The target was a polyketide cyclase from Sulfolobaceae.

Target sequence: MEKAYDFEVEAPPEVVRDYLMNPENLMKYIPHFKDLKRVDDGWELYVSWLFTIKLKVKRVFTNTDIIYLVEKSEGLIKIKSSLRFTIFPSKGGITIVRLVFFYDGPFESIVKGQADAFYRKGKEVFKTEMTKEKRIQEEQNGVKGEVSIYEMKTIFSGKINKDELEKYLEIAMVKSVNSTVVVILSDERNIIEIKFKGGELVAQKGDLDSLSSPITILIKQ

Starting minibinder: SSSEYVWPVEAFEYESPEGIRYELVFEDDDGKRIALVWTEREVREDEDEFRELLRRYGVRLRRR

The two are predicted to dock like this:
Amino acid sequence: MEKAYDFEVEAPPEVVRDYLMNPENLMKYIPHFKDLKRVDDGWELYVSWLFTIKLKVKRVFTNTDIIYLVEKSEGLIKIKSSLRFTIFPSKGGITIVRLVFFYDGPFESIVKGQADAFYRKGKEVFKTEMTKEKRIQEEQNGVKGEVSIYEMKTIFSGKINKDELEKYLEIAMVKSVNSTVVVILSDERNIIEIKFKGGELVAQKGDLDSLSSPITILIKQ
Amino acid sequence: SSSEYVWPVEAFEYESPEGIRYELVFEDDDGKRIALVWTEREVREDEDEFRELLRRYGVRLRRR
Repeated sequence: MEKAYDFEVEAPPEVVRDYLMNPENLMKYIPHFKDLKRVDDGWELYVSWLFTIKLKVKRVFTNTDIIYLVEKSEGLIKIKSSLRFTIFPSKGGITIVRLVFFYDGPFESIVKGQADAFYRKGKEVFKTEMTKEKRIQEEQNGVKGEVSIYEMKTIFSGKINKDELEKYLEIAMVKSVNSTVVVILSDERNIIEIKFKGGELVAQKGDLDSLSSPITILIKQ
Repeated sequence: SSSEYVWPVEAFEYESPEGIRYELVFEDDDGKRIALVWTEREVREDEDEFRELLRRYGVRLRRR
């Protein structure tokens, strides 16, 4: 079973992405939600439906997509599910988001209703939080004059070891002489953003020392 | 059009041409019934989950 939802929010794409990258902003609006616990290789989601069901949650992402893989692969009741968010850059301070919900398991007609409830509640909270974030950003900074990362092209994507990190950062810095280059680094627990401009590091969000191999790297220009 | 709850109401053990089967009948808020069926091996491999479903909702396993 698969359902798609499209909605608009009045926020920059990077703010939208930051919100969607945190599963605590999302999973608590699943009907019968009980708990979300961080573990070594993702999260454990607890849902009090027929009994307390424990689901394994993993996050993966691409240039434009954030995907939560949710599954119960053991037991009599087996579930394979995903939440795929696609972020579309748009003009006029409006970001378009598509959610594609996939479900393979029993009780599909009931799960369709639960997906609608998740979408309605999650969307209302999301819009409220994005309106607050927009006001705070406008009060603090005004217009920064920076290009959104979702308007930038991915020039490199891959997995690297931590001992290779300096090499790729140097490549990104060299490529930034005449343009802005953004490097996004993640492991299972951390997301780090580094910005280079004019051959210099101009911003860093996160602590590089916290990363563990393997590291997913995206370089955007 | 939004039933959000389902619970077990009946359970059966029966023989089929392919061996013993276990059926658990669930009912939703609208009174619609949905059955899940497992093999004997599947139930034996996850007996704790099967027993918890029956115990929690007071459903007795009946022979058919």

All structures and effects here came from comparing computed models of the interface, and none was measured.

The first mutant, E to S at position 4 with D to L at position 46, was expected to weaken binding greatly. In the starting design, binder E4 hydrogen-bonded through its backbone to target H32 and Q114, while binder D46, in another loop, lay against target G75 and L76. The mutant could not be placed reliably on the target, so the start remained the reference.

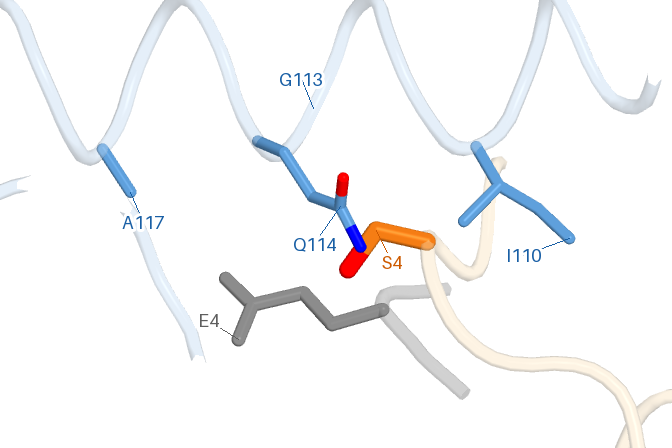
E to S at position 4, overlaid on the reference pose, with the old side chain gray, the new one orange and target I110, G113, Q114 and A117 blue. In every panel, a dashed line is a polar contact in that particular model; some don't hold up in repeat predictions, and the text doesn't count them.

Y to M at position 5 with L to F at position 53 was predicted to be unfavorable. Binder M5 kept the contact with target H32 and added W49, and binder F53, in the second helix, reached beyond target F51 to L50 and I77. The added contacts did not explain the decline.

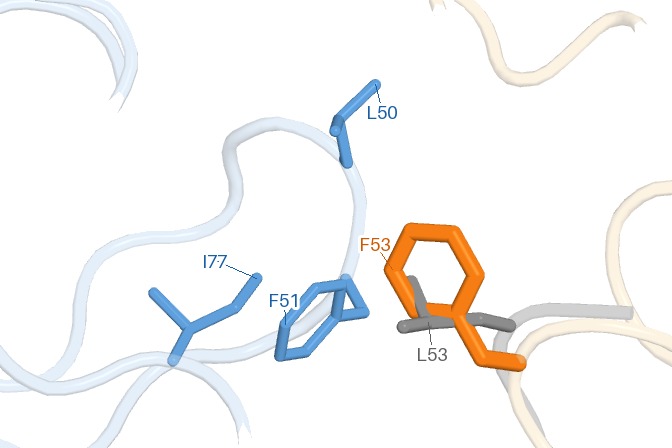
L to F at position 53, beside target L50, F51 and I77.

Following V to W at position 6 and W to M at position 7, predicted binding was much weaker, with no dependable pose. On the binder's first strand, V6 had nestled among target W49, F107 and I110, whereas binder W7 only grazed target L50. Tryptophan may have been too bulky for the valine's site.

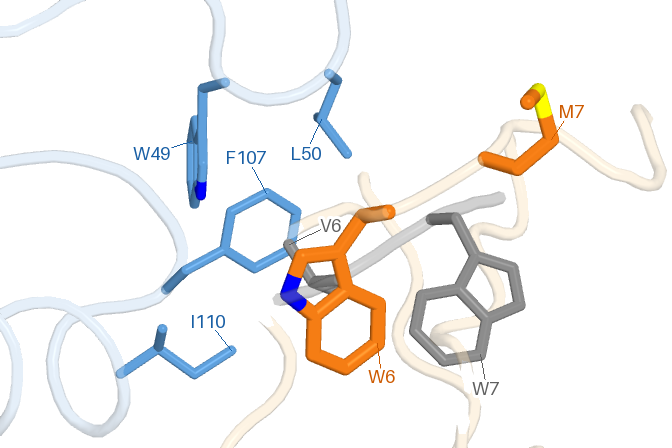
V to W at position 6 and W to M at position 7, with target W49, L50, F107 and I110.

Next, Y to L at position 5 and R to M at position 56 lowered modelled binding. Binder L5 still met target H32, and binder M56 still met target F51, so the contacts left the cause open. Both mutants lacking Y5 fell behind, hinting that its ring suited the histidine.

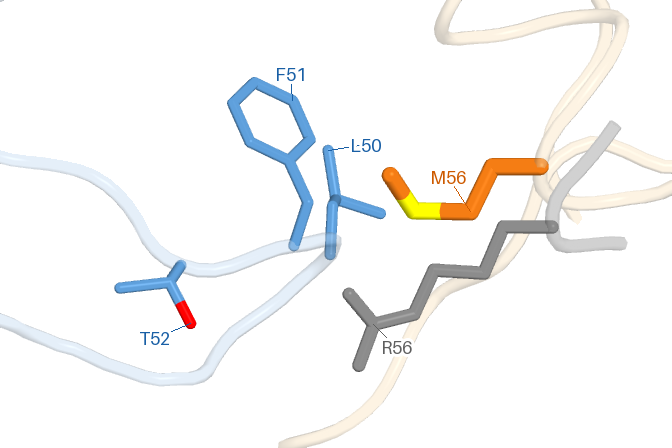
R to M at position 56, near target L50, F51 and T52.

With W to M at position 38 and F to W at position 50, the binder likely ranked far below the reference, and its placement became uncertain. Both original residues had pressed against target L76. Binder W38, on the third strand, also hydrogen-bonded to that leucine's backbone, and a methionine side chain has no donor to do so.

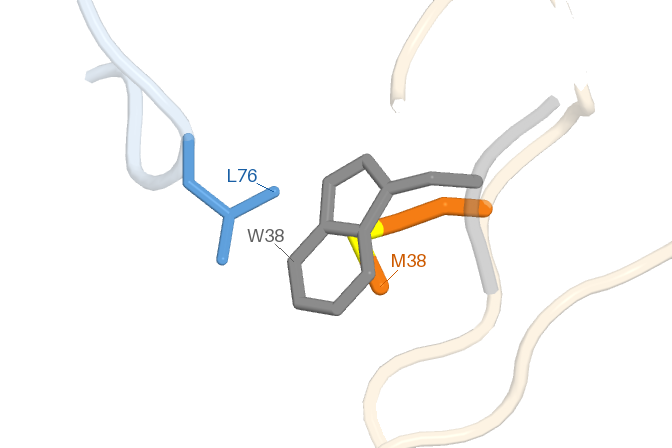
W to M at position 38, beside target L76.

V to F at position 6 with L to I at position 36 was expected to weaken binding sharply, and no convincing complex emerged. Binder L36 had covered target P106 and F107, sharing the latter with binder V6. A second setback with an aromatic at position 6 suggested limited room, although isoleucine's different branching could also have mattered.

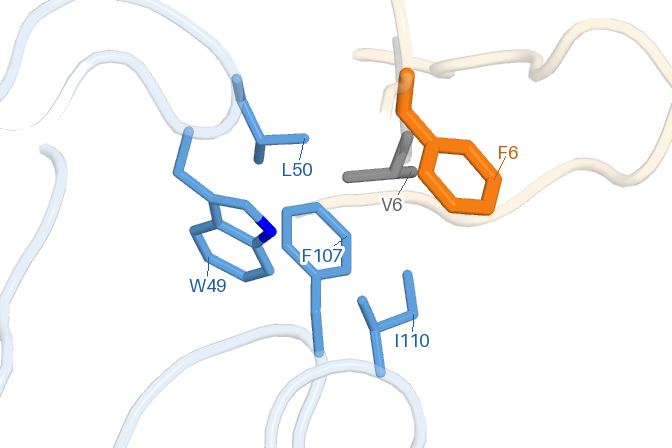
V to F at position 6, among target W49, L50, F107 and I110.

The prediction for S to W at position 3 with W to M at position 38 was strongly unfavorable, with no settled binding mode. Binder S3 had only brushed target I110. Losing the hold of binder W38 on target L76 was again a plausible cause, but so was the new bulk at position 3.

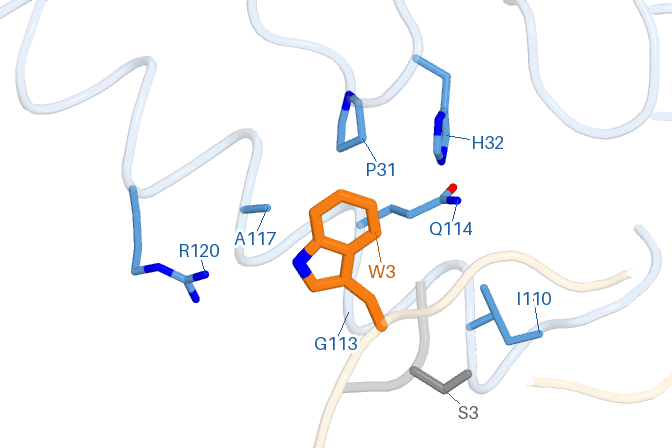
S to W at position 3, overlaid on the reference pose, with target P31, H32, I110, G113, Q114, A117 and R120.

After E to W at position 42 and R to V at position 56, the binder was modelled as binding far more weakly. Binder E42, in the first helix, had scarcely reached target L76, and binder R56 had rested on target F51. Valine is short and poorly suited to helices, but without a trustworthy pose that explanation stayed tentative.

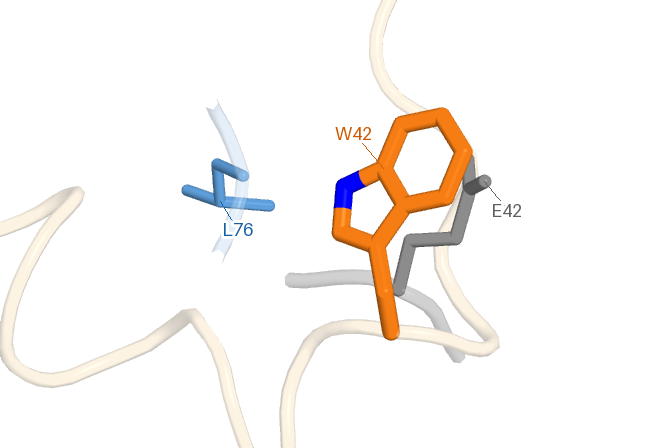
E to W at position 42, overlaid on the reference pose, near target L76.

F to Y at position 26 and Y to H at position 57 cut predicted binding steeply and left the pose unresolved. Binder F26, on the second strand, had contacted target L50 and F107, a greasy setting for an added hydroxyl. Binder Y57 had lain against target L50 and hydrogen-bonded to its backbone, which the shorter histidine might not reach.

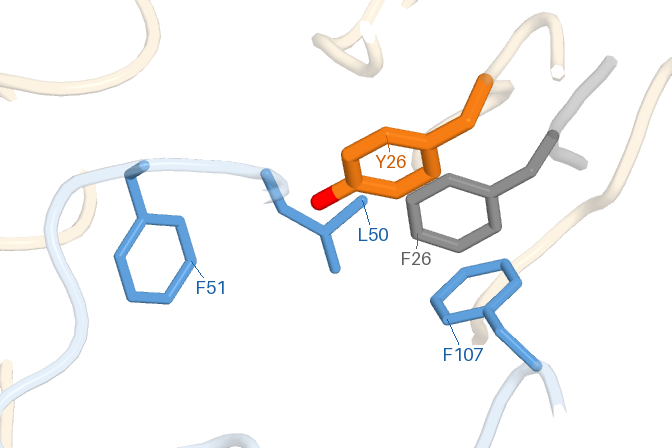
F to Y at position 26, with target L50, F51 and F107.

With E to M at position 49 and L to Y at position 53, the mutant likely fell far below the reference, and it had no reliable placement. Binder E49 had formed a salt bridge with target K72, hydrogen-bonded to the backbone of L76 and I77, and touched F51, G75 and L76. Methionine could not supply those polar interactions, and tyrosine at position 53 may have fitted target F51 poorly.

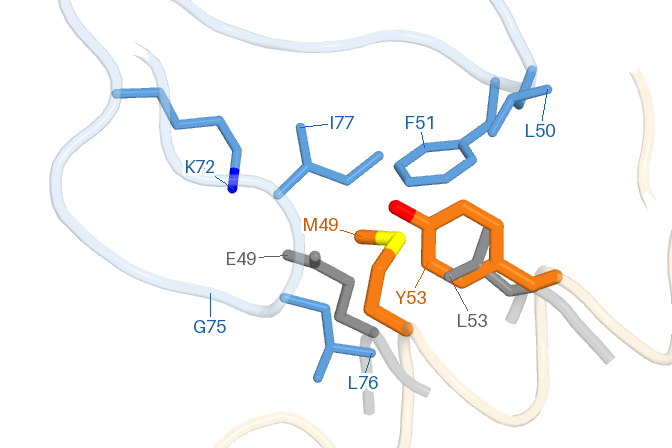
E to M at position 49 and L to Y at position 53, with target L50, F51, K72, G75, L76 and I77.

D to Y at position 46 with L to M at position 53 was expected to weaken binding severely. These replacements put a large ring where aspartate had met target G75 and L76, and a more flexible chain where leucine had met target F51. No credible complex showed which mattered, and the start was still the reference.

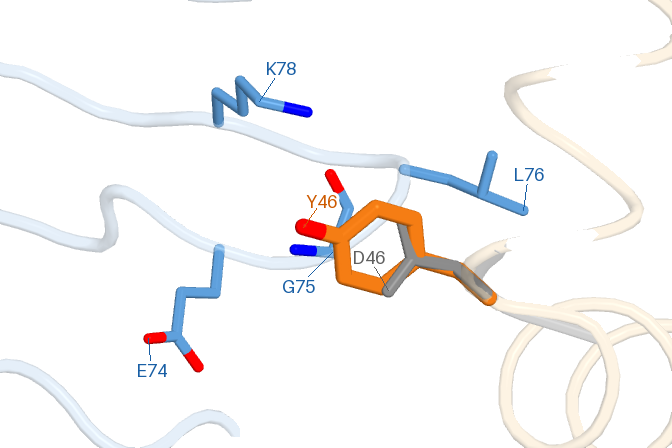
D to Y at position 46, overlaid on the reference pose, with target E74, G75, L76 and K78.

S to N at position 2 with S to P at position 3 was computed to be favorable. Binder S2 had lacked a steady contact, whereas N2 skimmed S109, K112, G113 and D116 on a target helix. Binder P3 settled against target I110, which serine had only brushed. Proline may have added nonpolar contact while stiffening the loop, though neither replacement was tested alone. Both entered the reference.

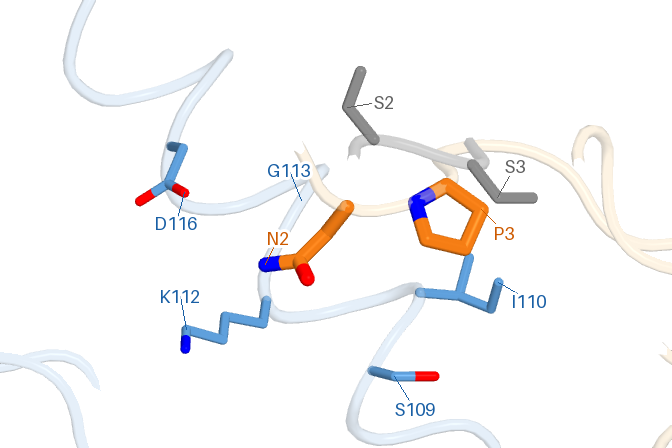
S to N at position 2 and S to P at position 3, with target S109, I110, K112, G113 and D116.

Following P to L at position 8, the binder was predicted to bind more strongly. Proline had grazed target L50, and leucine made no steady target contact. Elsewhere, however, binder W38 gained target I77 and binder E52 gained target F51. The benefit was probably indirect, perhaps because leucine suits a strand better than proline does. This mutant became the reference.

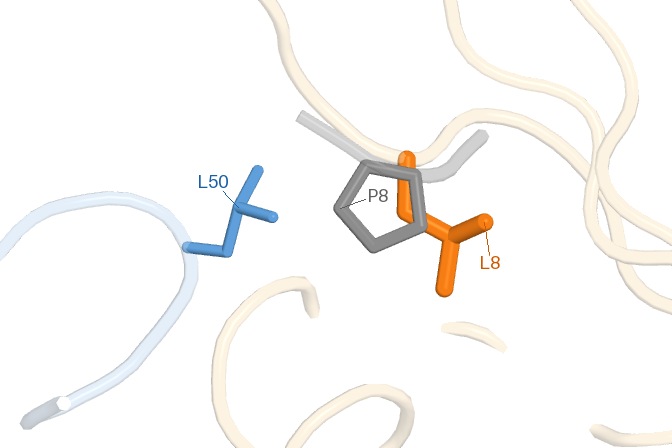
P to L at position 8, near target L50.

On that background, F to E at position 50 lowered computed binding drastically, leaving no dependable pose. Binder F50 had leaned on target L76 from the second helix. This lone replacement suggested that a charged carboxylate was a poor substitute for the ring beside that leucine.

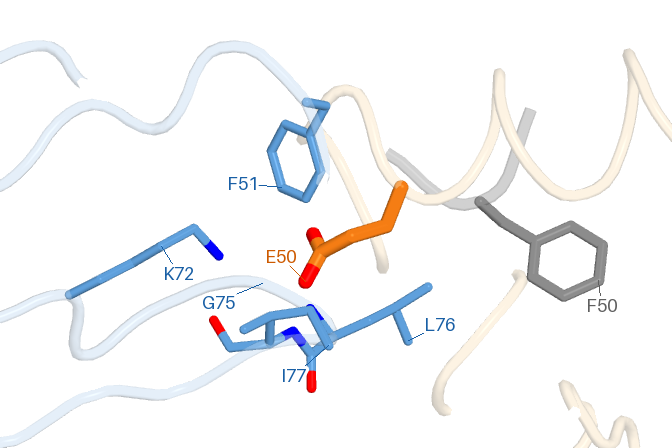
F to E at position 50, overlaid on the reference pose, with target F51, K72, G75, L76 and I77.

With E to M at position 4 and R to F at position 56, the binder likely ranked above the reference. By then, binder E4 touched target G113 and formed a salt bridge with R120. Methionine gave up that bridge, contacted target P31, G113 and A117, and made a backbone hydrogen bond to Q114. Binder F56 kept arginine's contacts with target L50 and F51 but lost its hydrogen bond to the L50 backbone. Nonpolar packing apparently outweighed the polar losses, and the pair was carried forward with neither credited separately.

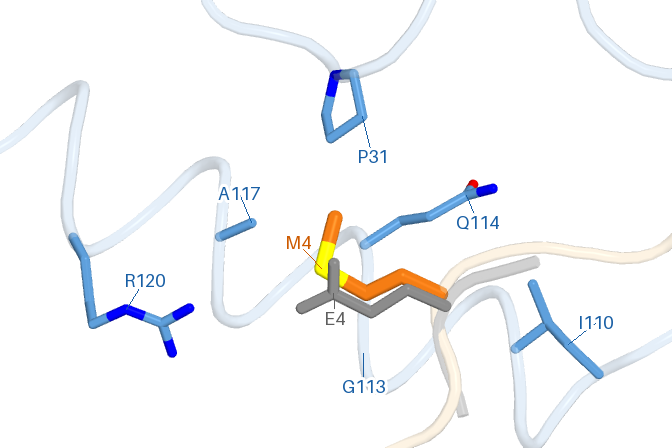
E to M at position 4, with target P31, I110, G113, Q114, A117 and R120.

I to W at position 34 with E to F at position 49 was expected to weaken binding greatly, and the complex became uncertain. Binder I34, on the third strand, had sat against target F107, where tryptophan may have been too large. Removing binder E49 again sacrificed its bonds to target K72 and the L76 and I77 backbone.

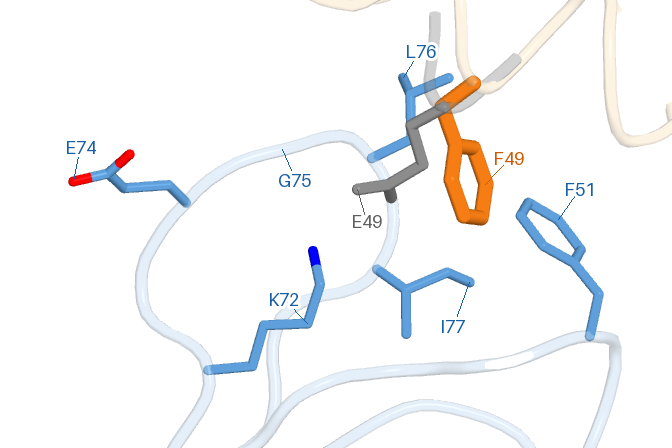
E to F at position 49, with target F51, K72, E74, G75, L76 and I77.

F to I at position 26 was strongly unfavorable in the prediction. Isoleucine kept target F107 but lost L50, suggesting that the ring was needed to span both. Binder V6 picked up target L50, but binder M4 exchanged packing against target G113 and A117 for Q114, and binder N2 lost the hydrogen bond it had by then formed with target D116.

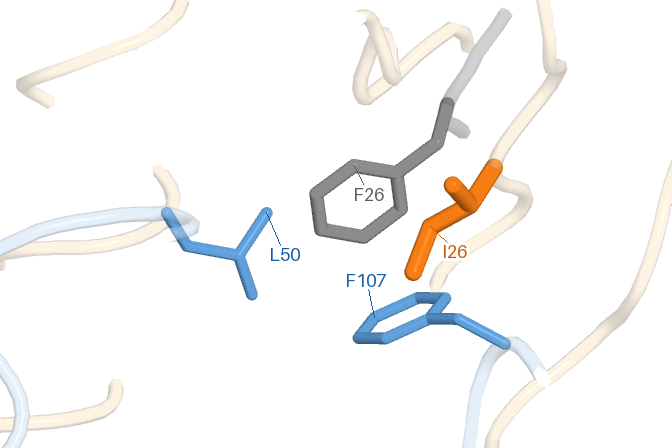
F to I at position 26, with target L50 and F107.

After V to I at position 43 and D to A at position 46, modelled binding was weaker. Binder I43, in the first helix, met target L76 more fully than valine had, and binder A46 retained target G75 and L76. Farther off, binder M4 gained packing against target Q114, while binder N2 lost its bond to target D116. That loss may have contributed, as the local contacts offered no explanation.

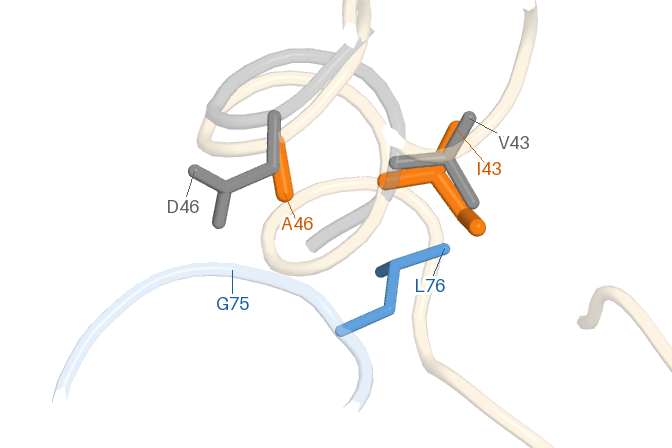
V to I at position 43 and D to A at position 46, with target G75 and L76.

The best design carried N2, P3, M4, L8 and F56, and was predicted to bind far better than the start, with a confidently modelled interface.

Final sequence: SNPMYVWLVEAFEYESPEGIRYELVFEDDDGKRIALVWTEREVREDEDEFRELLRFYGVRLRRR

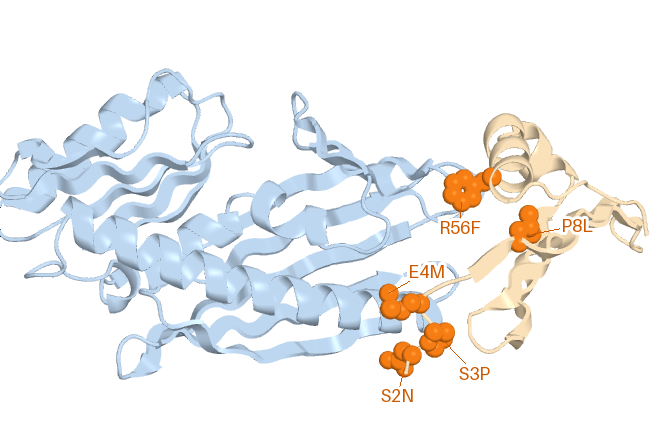
The final complex, with the target pale blue, the binder pale orange and side chains that differ from the start as orange spheres.

Overall, the predictions favored close nonpolar cover of the target's hydrophobic loops. Binder V6, F26, I34 and L36 gathered around target F107, binder W38 and F50 held target L76, and binder L53, F56 and Y57 covered the patch formed by target L50 and F51. Single replacements gave the clearest support for phenylalanine at binder positions 26 and 50, and for leucine over proline at 8. Paired replacements supported N2, P3 and M4 along the target helix and an aromatic at 56.

The favored designs also kept polar anchors, with binder E49 engaging target K72 and the nearby backbone, and binder W38 and Y57 bonding to the backbone of target L76 and L50 respectively. Changes to avoid, on the less certain evidence of pairs, included removing those anchors, putting aromatics at binder position 6, and replacing binder Y5, D46 or L53. Extra bulk or extra contacts alone did not ensure better predicted binding.